A leucine in a short helix at the very end of the target chain sits against several side chains of our starting antibody. The target is the large chain of glutamate synthase [NADPH], possibly just one domain of it, and the binder is an Fv. All structures and outcomes here are computed, so every verdict on binding is a prediction drawn from a modelled interface.

Target: MAEEPIVALVGPYQVDLVAGTPYLYCRCGRSQQQPFCDGSHQGTSFEPMSFTVDYSGTFNICGCKQTDDQPFCDGSHLLL

Starting Fv: VH: QVQLQQSGPELEKPGASVKISCKASGYTFTKRAINWVKQSHGKSLEWIGLIFPRRDKASYNQKFRGKATLTVDKSSSTAYMDLLSLTSEDSAVYFCARDGKGSVAFAYWGSGTPVTVSS VL: DIELTQSPAIMSASPGEKVTMTCSASSSSWFIHWYQQKSGTSPKRWIYDTSRLSSGVPGRFSGSGSGNSYSLTISSVEAEDDATYYCQQEGITEMTFGSGTKVEIK

Backbone model:
């Protein structure tokens, strides 16, 4: 049976990001520093996702962990 | 370049059903949800629901449960909306729309399919 | 249910005037999006994620707000801004559109 991520939030996290800066997205849903990795994935089948953005500003980062467009919200929380 | 091509106008009688298509091109169909929007007489917009083609799962505005059914055909990159038990209140233009990656806001819209239900 | 109240429903402006329209949500929102629609056409994404302009949108447009109250402002209207503007709220269980603000440029 495949391990499922924990839903951290039914909706997006709105975060300010800086263009070109690498960030680590929490895929497992266990981080206490959502939406970013804090090492809580250890012992699960999940790995964090490294990403950058092309411009600085506020972004919608997936909280439900089910998006088809990681790390960004795509409305998948509407299926819950 | 992303395109959403919708089927043509429909004229129907009360009680009939209609199936509207939205053929997507210019991106990987299974990676993005298709949203459907109703607009009565060029007035307010109403979100009907969305469907995620990869998972073949839809979520609906409560108002449209039992009225609308959303499906996809992955092999033809086409989304469909069935409207059931038509009444004059269903007369509207129906749009399909897709998000712009990184936001759920609808960056791409079909040209709309007018549906007229005769009284 | 989430309700989005847009104000005013209709407004007139002369070229060069500053125009502000509002979108009030009945509950807190993550983001508000704005669409421009001209008669007989599909809506166009205009402002998304509250304040970000879509590609090709003139710099005279701006979006702001938080919580329950959001605004679209045109710093100096031009004739081409004659359109209806719809806000949209992304929610937990559905997406909701406002009733629209029709801007008439005389």
């Amino acid at each position: 049976m495949a391990e499922e991520p924990i839903v951290a939030l039914v909706g997006p996290y709105q975060v300010d990001l800086v263009a070109g800066t690498p960030y680590l997205y929490c895929r497992c849903g266990r981080s206490q520093q959502q939406p970013f990795c804090d090492g809580s994935h250890q012992g699960t089948s999940f790995e964090p996702m490294s990403f950058t953005v092309d411009y600085s500003g506020t972004f919608n980062i997936c909280g439900c962990k089910q998006t088809d467009d990681q790390p960004f919200c795509d409305g998948s929380h509407l299926l819950l | 370049q992303v395109q959403l091509q919708q089927s043509g106008p429909e004229l129907e009688k009360p009680g009939a059903s209609v199936k509207i298509s939205c053929k997507a091109s210019g991106y990987t169909f299974t990676k993005r949800a298709i949203n459907w929007v109703k607009q009565s007489h060029g007035k307010s917009l109403e979100w009907i629901g969305l469907i995620f083609p990869r998972r073949d799962k839809a979520s609906y505005n409560q108002k449209f449960r039992g009225k609308a059914t959303l499906t996809v055909d992955k092999s033809s990159s086409t989304a469909y909306m069935d409207l059931l038990s038509l009444t004059s209140e269903d007369s509207a233009v129906y749009f399909c729309a897709r998000d712009g990656k990184g936001s759920v806001a609808f960056a791409y819209w079909g040209s709309g399919t007018p549906v007229t239900v005769s009284s | 249910d989430i309700e989005l109240t847009q104000s005013p429903a209709i407004m007139s402006a002369s070229p060069g005037e500053k125009v502000t329209m509002t979108c009030s949500a009945s509950s807190s929102s993550w983001f508000i999006h704005w669409y421009q629609q001209k008669s007989g056409t599909s809506p166009k994404r205009w402002i998304y994620d509250t304040s970000r302009l879509s590609s090709g949108v003139p710099g005279r447009f701006s979006g702001s707000g938080s919580g329950n109250s959001y605004s679209l402002t045109i710093s100096s209207v031009e004739a081409e801004d004659d359109a209806t503007y719809y806000c949209q709220q992304e929610g937990i269980t559905e997406m909701t559109f406002g009733s629209g603000t029709k801007v008439e440029i005389k």

Antibody residues carry H: or L: for the heavy or light chain and are numbered sequentially along each. Target residues have no prefix.

That leucine is Leu78, which meets H:Trp47, H:Leu50 and H:Ser59. Basic heavy-chain residues face an acidic loop bearing Asp68 and Asp69, while CDR-L1 lies against the strand residues Pro12, Gln14 and Asn60. The starting Fv is our first running best.

## Replacing two arginines

H:R55Y/L:R52M ranks far worse. H:Arg55 forms a salt bridge with Asp68 and hydrogen bonds to Ser76 and the Gln66 backbone, while L:Arg52 hydrogen bonds to Tyr55. The mutant cannot be placed reliably on the target. Losing that polar network is a plausible cause, but the two mutations cannot be separated here.

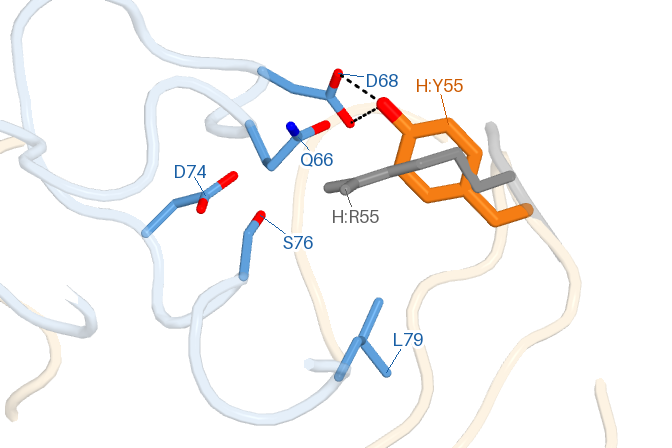
H:R55Y near Gln66, Asp68 and Ser76, with the old side chain gray, the new one orange and target residues blue. Each close-up shows one of several predicted models, with close polar atoms joined by dashes; the text follows the consensus of the predictions, so the two can differ.

## Two positions in CDR-H3

H:G102R/H:V104T ranks better and becomes the running best. H:Arg102 keeps the glycine's backbone hydrogen bond to Asp69, adds a salt bridge to Asp54 and leans on Phe72. H:Thr104 covers Cys73 and Asp74 as valine did, though its hydroxyl may suit this polar loop better. L:Met95 also reaches Leu78. Either mutation could account for the gain.

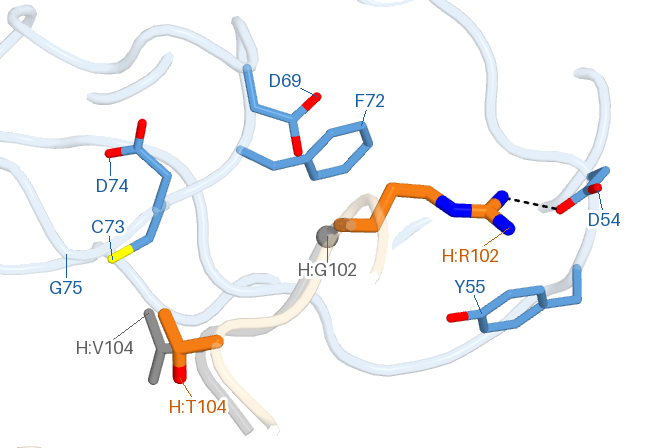
H:G102R/H:V104T with Asp54, Asp69, Phe72, Cys73 and Asp74.

## Lysine at H:102

H:R102K ranks about the same, so arginine stays for now. Lysine reproduces the contacts with Asp54, Asp69 and Phe72, suggesting that nothing here depends on arginine's particular head group.

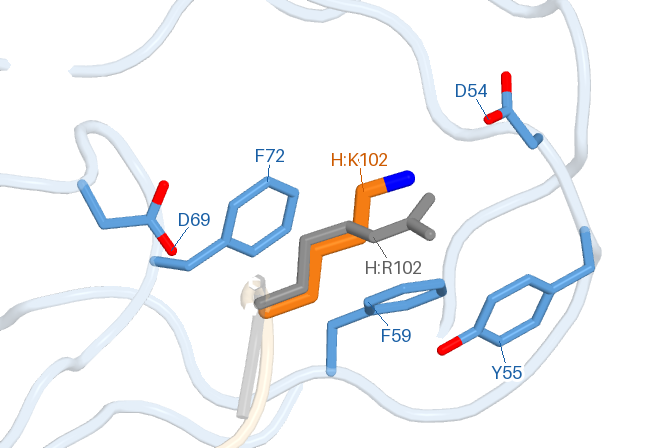
H:R102K beside Asp54, Asp69 and Phe72.

## Leucine in CDR-L3

L:E90L is expected to help, and it joins the running best. Glutamate hydrogen bonds to His77 and rests against it. Leucine gives up the bond but packs against both His77 and Leu78. A nonpolar side chain probably fits this end of the helix better than a charge that must shed water to get there.

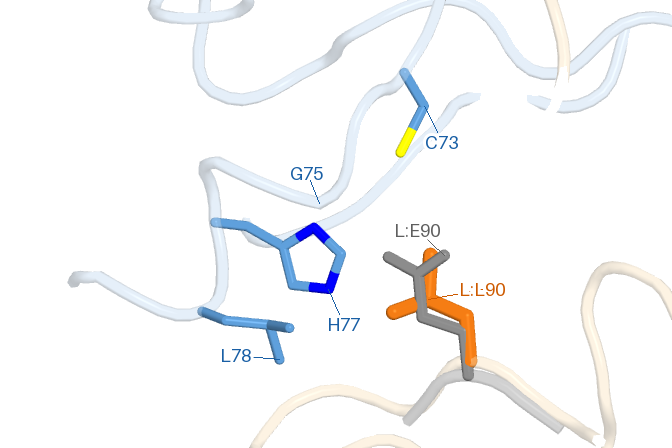
L:E90L next to His77 and Leu78.

## Two glycines and a valine

H:D99G/H:R102G/L:S29V ranks better, and all three mutations carry forward. H:Asp99 only grazes Asp74, and removing it may ease repulsion between like charges. Glycine at H:102 loses Phe72 but keeps the backbone bond to Asp69. L:Ser29 brushes Gln14, whereas valine makes no lasting contact.

Nearby, H:Lys101 gains a salt bridge to Asp69 and L:Trp30 reaches His77, while L:Phe31 leaves Thr58 and Phe59 and L:Met95 leaves Leu78. The benefit may come from this resettling of the loops.

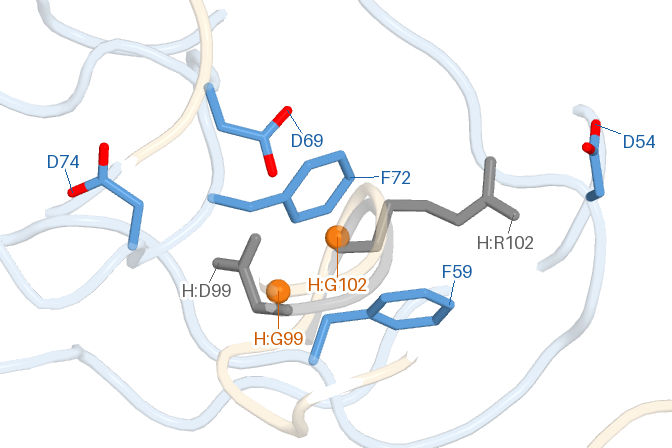
H:R102G/H:D99G with Asp69, Phe72 and Asp74.

## Changes in three loops

H:K101D/L:W30Y/L:R52M ranks worse. Aspartate at H:101 replaces the salt bridge to Asp69 with a glancing contact between like charges. L:Tyr30 holds Gln14 but loses tryptophan's contacts with Gly11, Pro12 and His77. L:Met52 still lies against Tyr55, and H:Phe52 slips off Asp74. The charge reversal and the smaller ring are both plausible culprits.

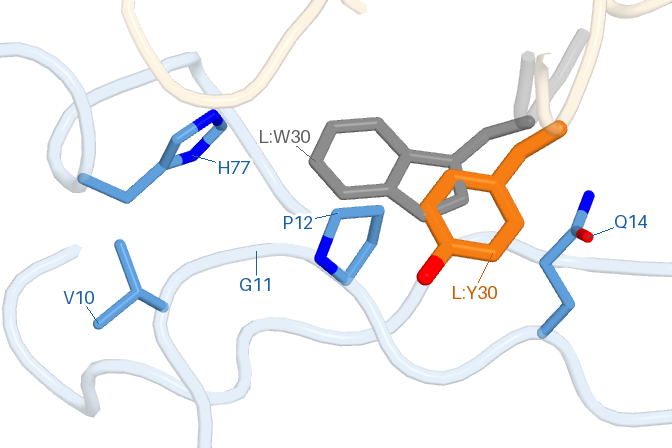
L:W30Y among Gly11, Pro12, Gln14 and His77.

## Aromatics at H:57 and L:30

H:K57W/L:W30Y is expected to hurt badly. H:Trp57 rests on Leu79 as lysine did, with more bulk and no charge. L:Tyr30 keeps Pro12 and Gln14 this time, but again misses Gly11 and His77. That lost coverage may contribute, though the contacts alone do not explain so large a drop.

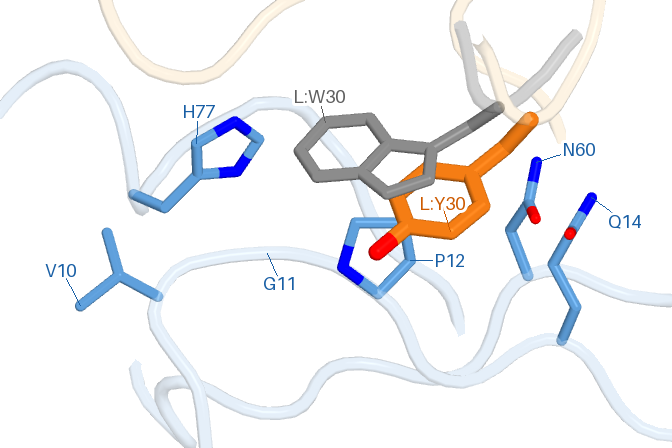
L:W30Y with Gly11, Pro12, Gln14 and His77.

## Lysine at H:55

With H:R55K, the ranking holds level and the running best is unchanged. Lysine preserves the links to Asp68, Ser76 and the Gln66 backbone, and also packs against Gln66 and Leu79. Unlike the earlier tyrosine, it retains a flexible arm with a positive tip, which may be what this spot needs.

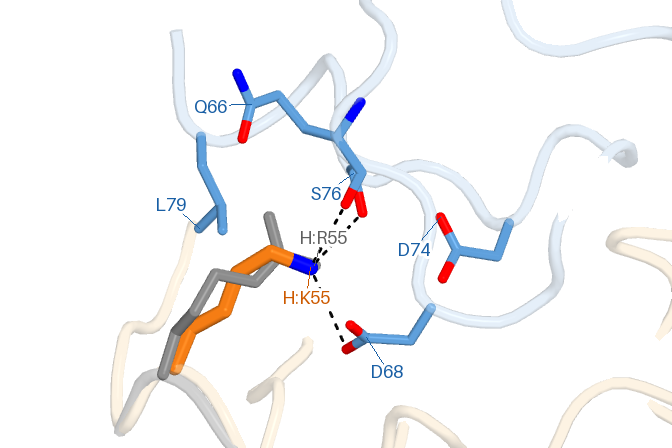
H:R55K near Gln66, Asp68, Ser76 and Leu79.

## Asparagine in CDR-H3

H:S103N is expected to make little difference and is not kept. Serine and asparagine both only skim Asp69 and Cys73. Elsewhere, L:Asp49 gains a hydrogen bond to Asn60 and H:Lys101 loses its salt bridge, changes that may offset each other.

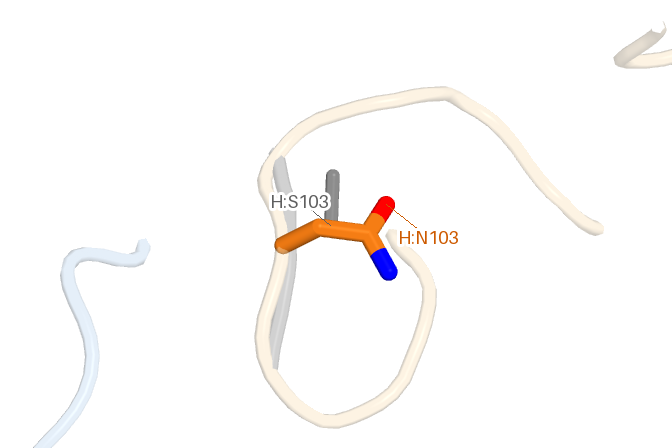
H:S103N, with no target residue close enough to be drawn.

## Phenylalanine in CDR-H1

H:R32F ranks alongside the running best, which stays in place. Arginine packs against Asp69 and forms a salt bridge with it, while phenylalanine has no stable contact with the target. That bridge seems dispensable, perhaps because H:Lys101 and the H:Gly102 backbone already serve Asp69.

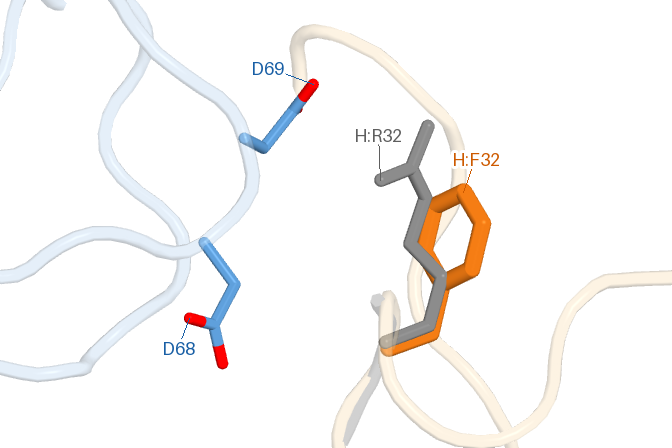
H:R32F with Asp68 and Asp69.

## Serine at L:29

The reversion L:V29S ranks worse. Serine brushes Gln14 again and L:Phe31 regains Thr58, but L:Trp30 loses His77. This single mutation shows that valine earns its place without steadily touching the target, possibly by positioning the neighbouring tryptophan.

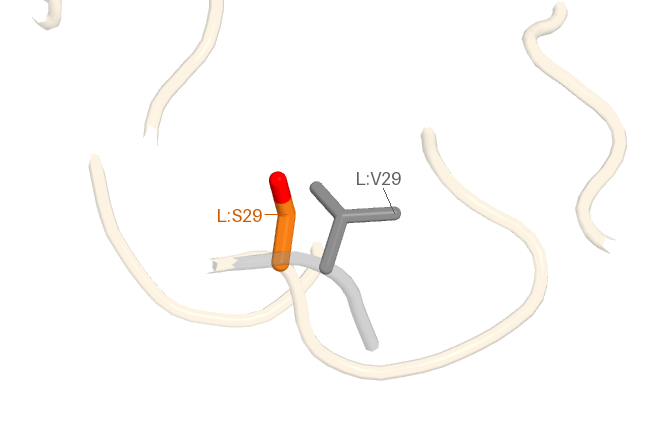
L:V29S, with no target residue near enough to be shown.

## Three starting residues

H:G99D/H:T104V/L:L90E ranks far worse. H:Asp99 returns to the edge of Asp74, and H:Val104 matches threonine's contacts. L:Glu90 drops leucine's packing on His77 and Leu78 and merely grazes Pro12, Asn60 and Cys73. L:Arg52 gains a hydrogen bond to Tyr55, but the H:Lys101 salt bridge and the contact between L:Trp30 and His77 disappear. The result fits the earlier preference for leucine at L:90, although the other reversions may share the blame.

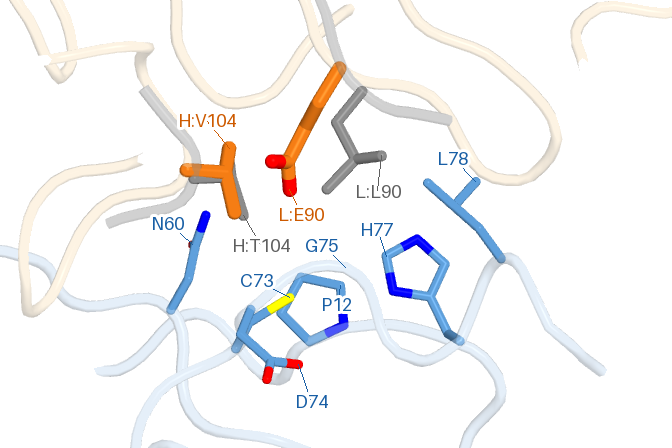
H:T104V/L:L90E with Cys73, Asp74, His77 and Leu78.

## Two positions in CDR-H2

H:L50I/H:F52R is expected to hurt. Isoleucine keeps Leu78 and adds Leu79. H:Phe52 lies across Asp74, Gly75, Ser76 and Leu79, whereas arginine retains the Leu79 packing and bonds to Asp68, Ser76 and the Gln66 backbone.

Those partners already belong to H:Arg55, which now loses Gln66 and Asp68, while H:Arg54 stops packing on Asp68. Despite new contacts from H:Arg32, H:Lys57 and H:Ser59, the mutant seems to trade useful aromatic packing for competition among arginines.

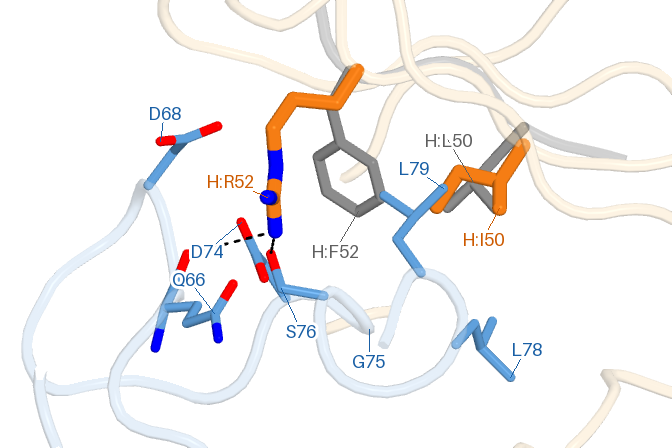
H:F52R/H:L50I with Gln66, Asp68, Ser76, Leu78 and Leu79.

## Asparagine and proline in the CDR3 loops

H:G102N/L:L90P ranks far below the running best. H:Asn102 keeps the backbone bond to Asp69 and adds Phe72, but L:Pro90 lets go of His77 and Leu78. L:Met95 picks up Leu78, and H:Lys101 loses its salt bridge. Since H:102 has accepted large side chains before, proline is the likelier cause: it removes packing and may distort the loop.

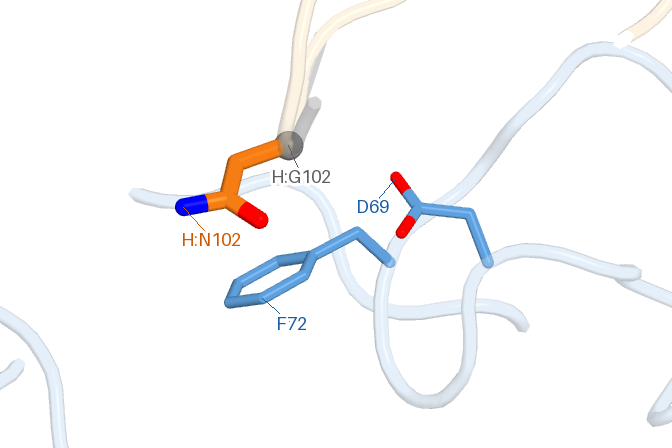
H:G102N beside Asp69 and Phe72.

## Longer side chains at H:59 and L:93

H:S59Q/L:T93K leaves the ranking essentially unchanged and is not adopted. H:Gln59, like serine, packs against Leu78 and hydrogen bonds to its backbone. L:Lys93, like threonine, hardly reaches Leu78. The extra length is tolerated but finds no new partner.

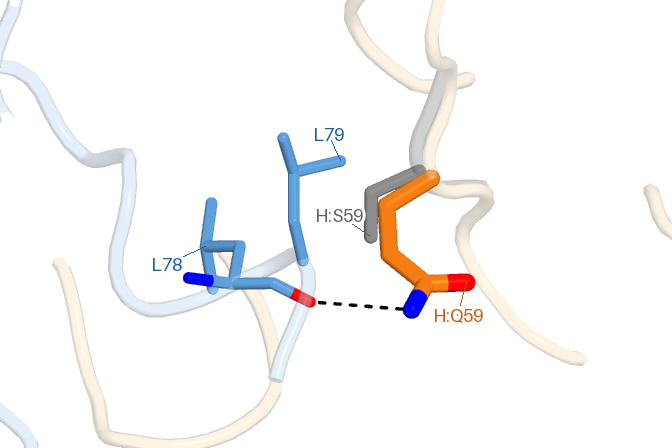
H:S59Q next to Leu78 and Leu79.

## Glutamine in CDR-L1

L:W30Q ranks worse. Glutamine keeps the backbone bond and packing with Gln14 and adds a hydrogen bond to the Pro12 backbone, but it no longer packs on Gly11, Pro12 or His77. Together with the tyrosine mutants, this suggests that the patch rewards tryptophan's broad surface.

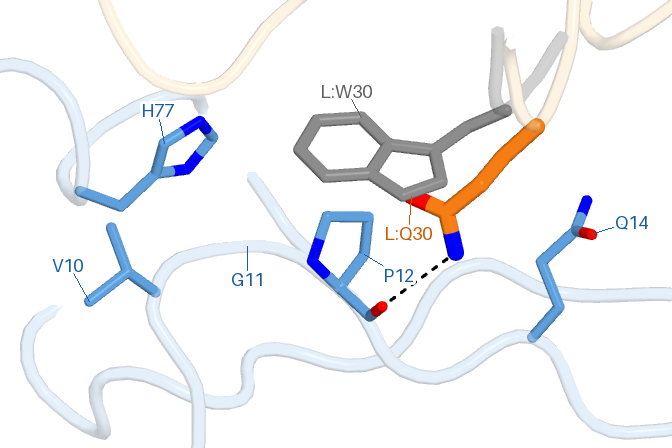
L:W30Q among Gly11, Pro12, Gln14 and His77.

## Threonine at H:50, tryptophan at L:31

H:L50T/L:F31W is expected to hurt. Threonine, shorter and more polar than leucine, keeps only a faint contact with Leu78. L:Trp31 retains phenylalanine's contact with Asn60 and adds Pro12. Weaker packing around Leu78 is a reasonable explanation, though a cost from the larger ring cannot be excluded.

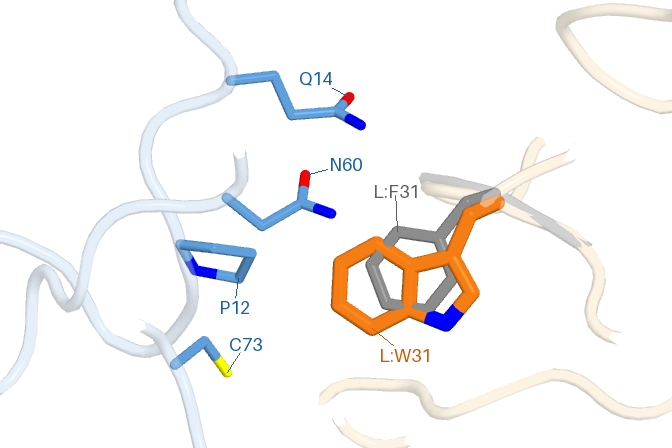
L:F31W with Pro12, Gln14 and Asn60.

## What this target wants

The best design overall is the one reached with H:D99G/H:R102G/L:S29V. Relative to the start it carries H:D99G/H:V104T/L:S29V/L:E90L, ranks far better and has a confidently predicted interface.

Final Fv: VH: QVQLQQSGPELEKPGASVKISCKASGYTFTKRAINWVKQSHGKSLEWIGLIFPRRDKASYNQKFRGKATLTVDKSSSTAYMDLLSLTSEDSAVYFCARGGKGSTAFAYWGSGTPVTVSS VL: DIELTQSPAIMSASPGEKVTMTCSASSSVWFIHWYQQKSGTSPKRWIYDTSRLSSGVPGRFSGSGSGNSYSLTISSVEAEDDATYYCQQLGITEMTFGSGTKVEIK

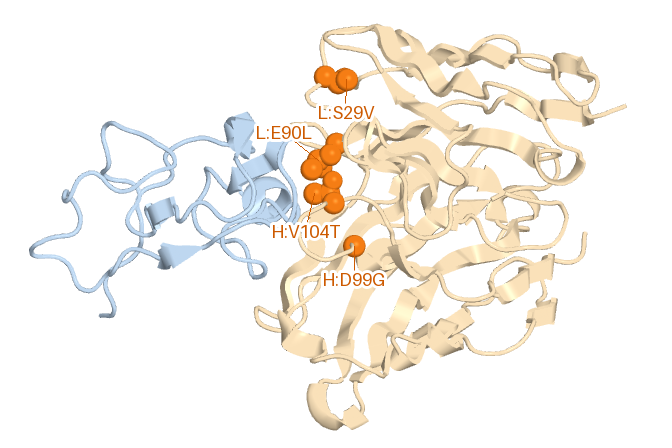
The final complex, with the target pale blue, the binder pale orange and side chains that differ from the start as orange spheres.

The predictions favor nonpolar packing around the terminal helix: leucine at L:90 against His77 and Leu78, with H:Trp47 and H:Leu50 alongside and H:Phe52 across the stretch leading to Leu79. They also favor tryptophan at L:30, spanning Gly11, Pro12, Gln14 and His77, with valine beside it at L:29.

At the acidic loop, they support arginine or lysine at H:55 facing Asp68, and a backbone hydrogen bond from H:102 to Asp69, for which glycine suffices. H:Gly99, H:Lys101 and H:Thr104 belong to the best combination, though none was tested alone. H:32, H:59, H:103 and L:93 appear more forgiving.

The predictions argue against a smaller residue at L:30 and against glutamate or proline at L:90. Less certainly, since these came in combinations, they discourage acidic CDR-H3 residues facing the target's aspartates, a short polar residue at H:50, tryptophan at H:57 and another arginine crowding Asp68.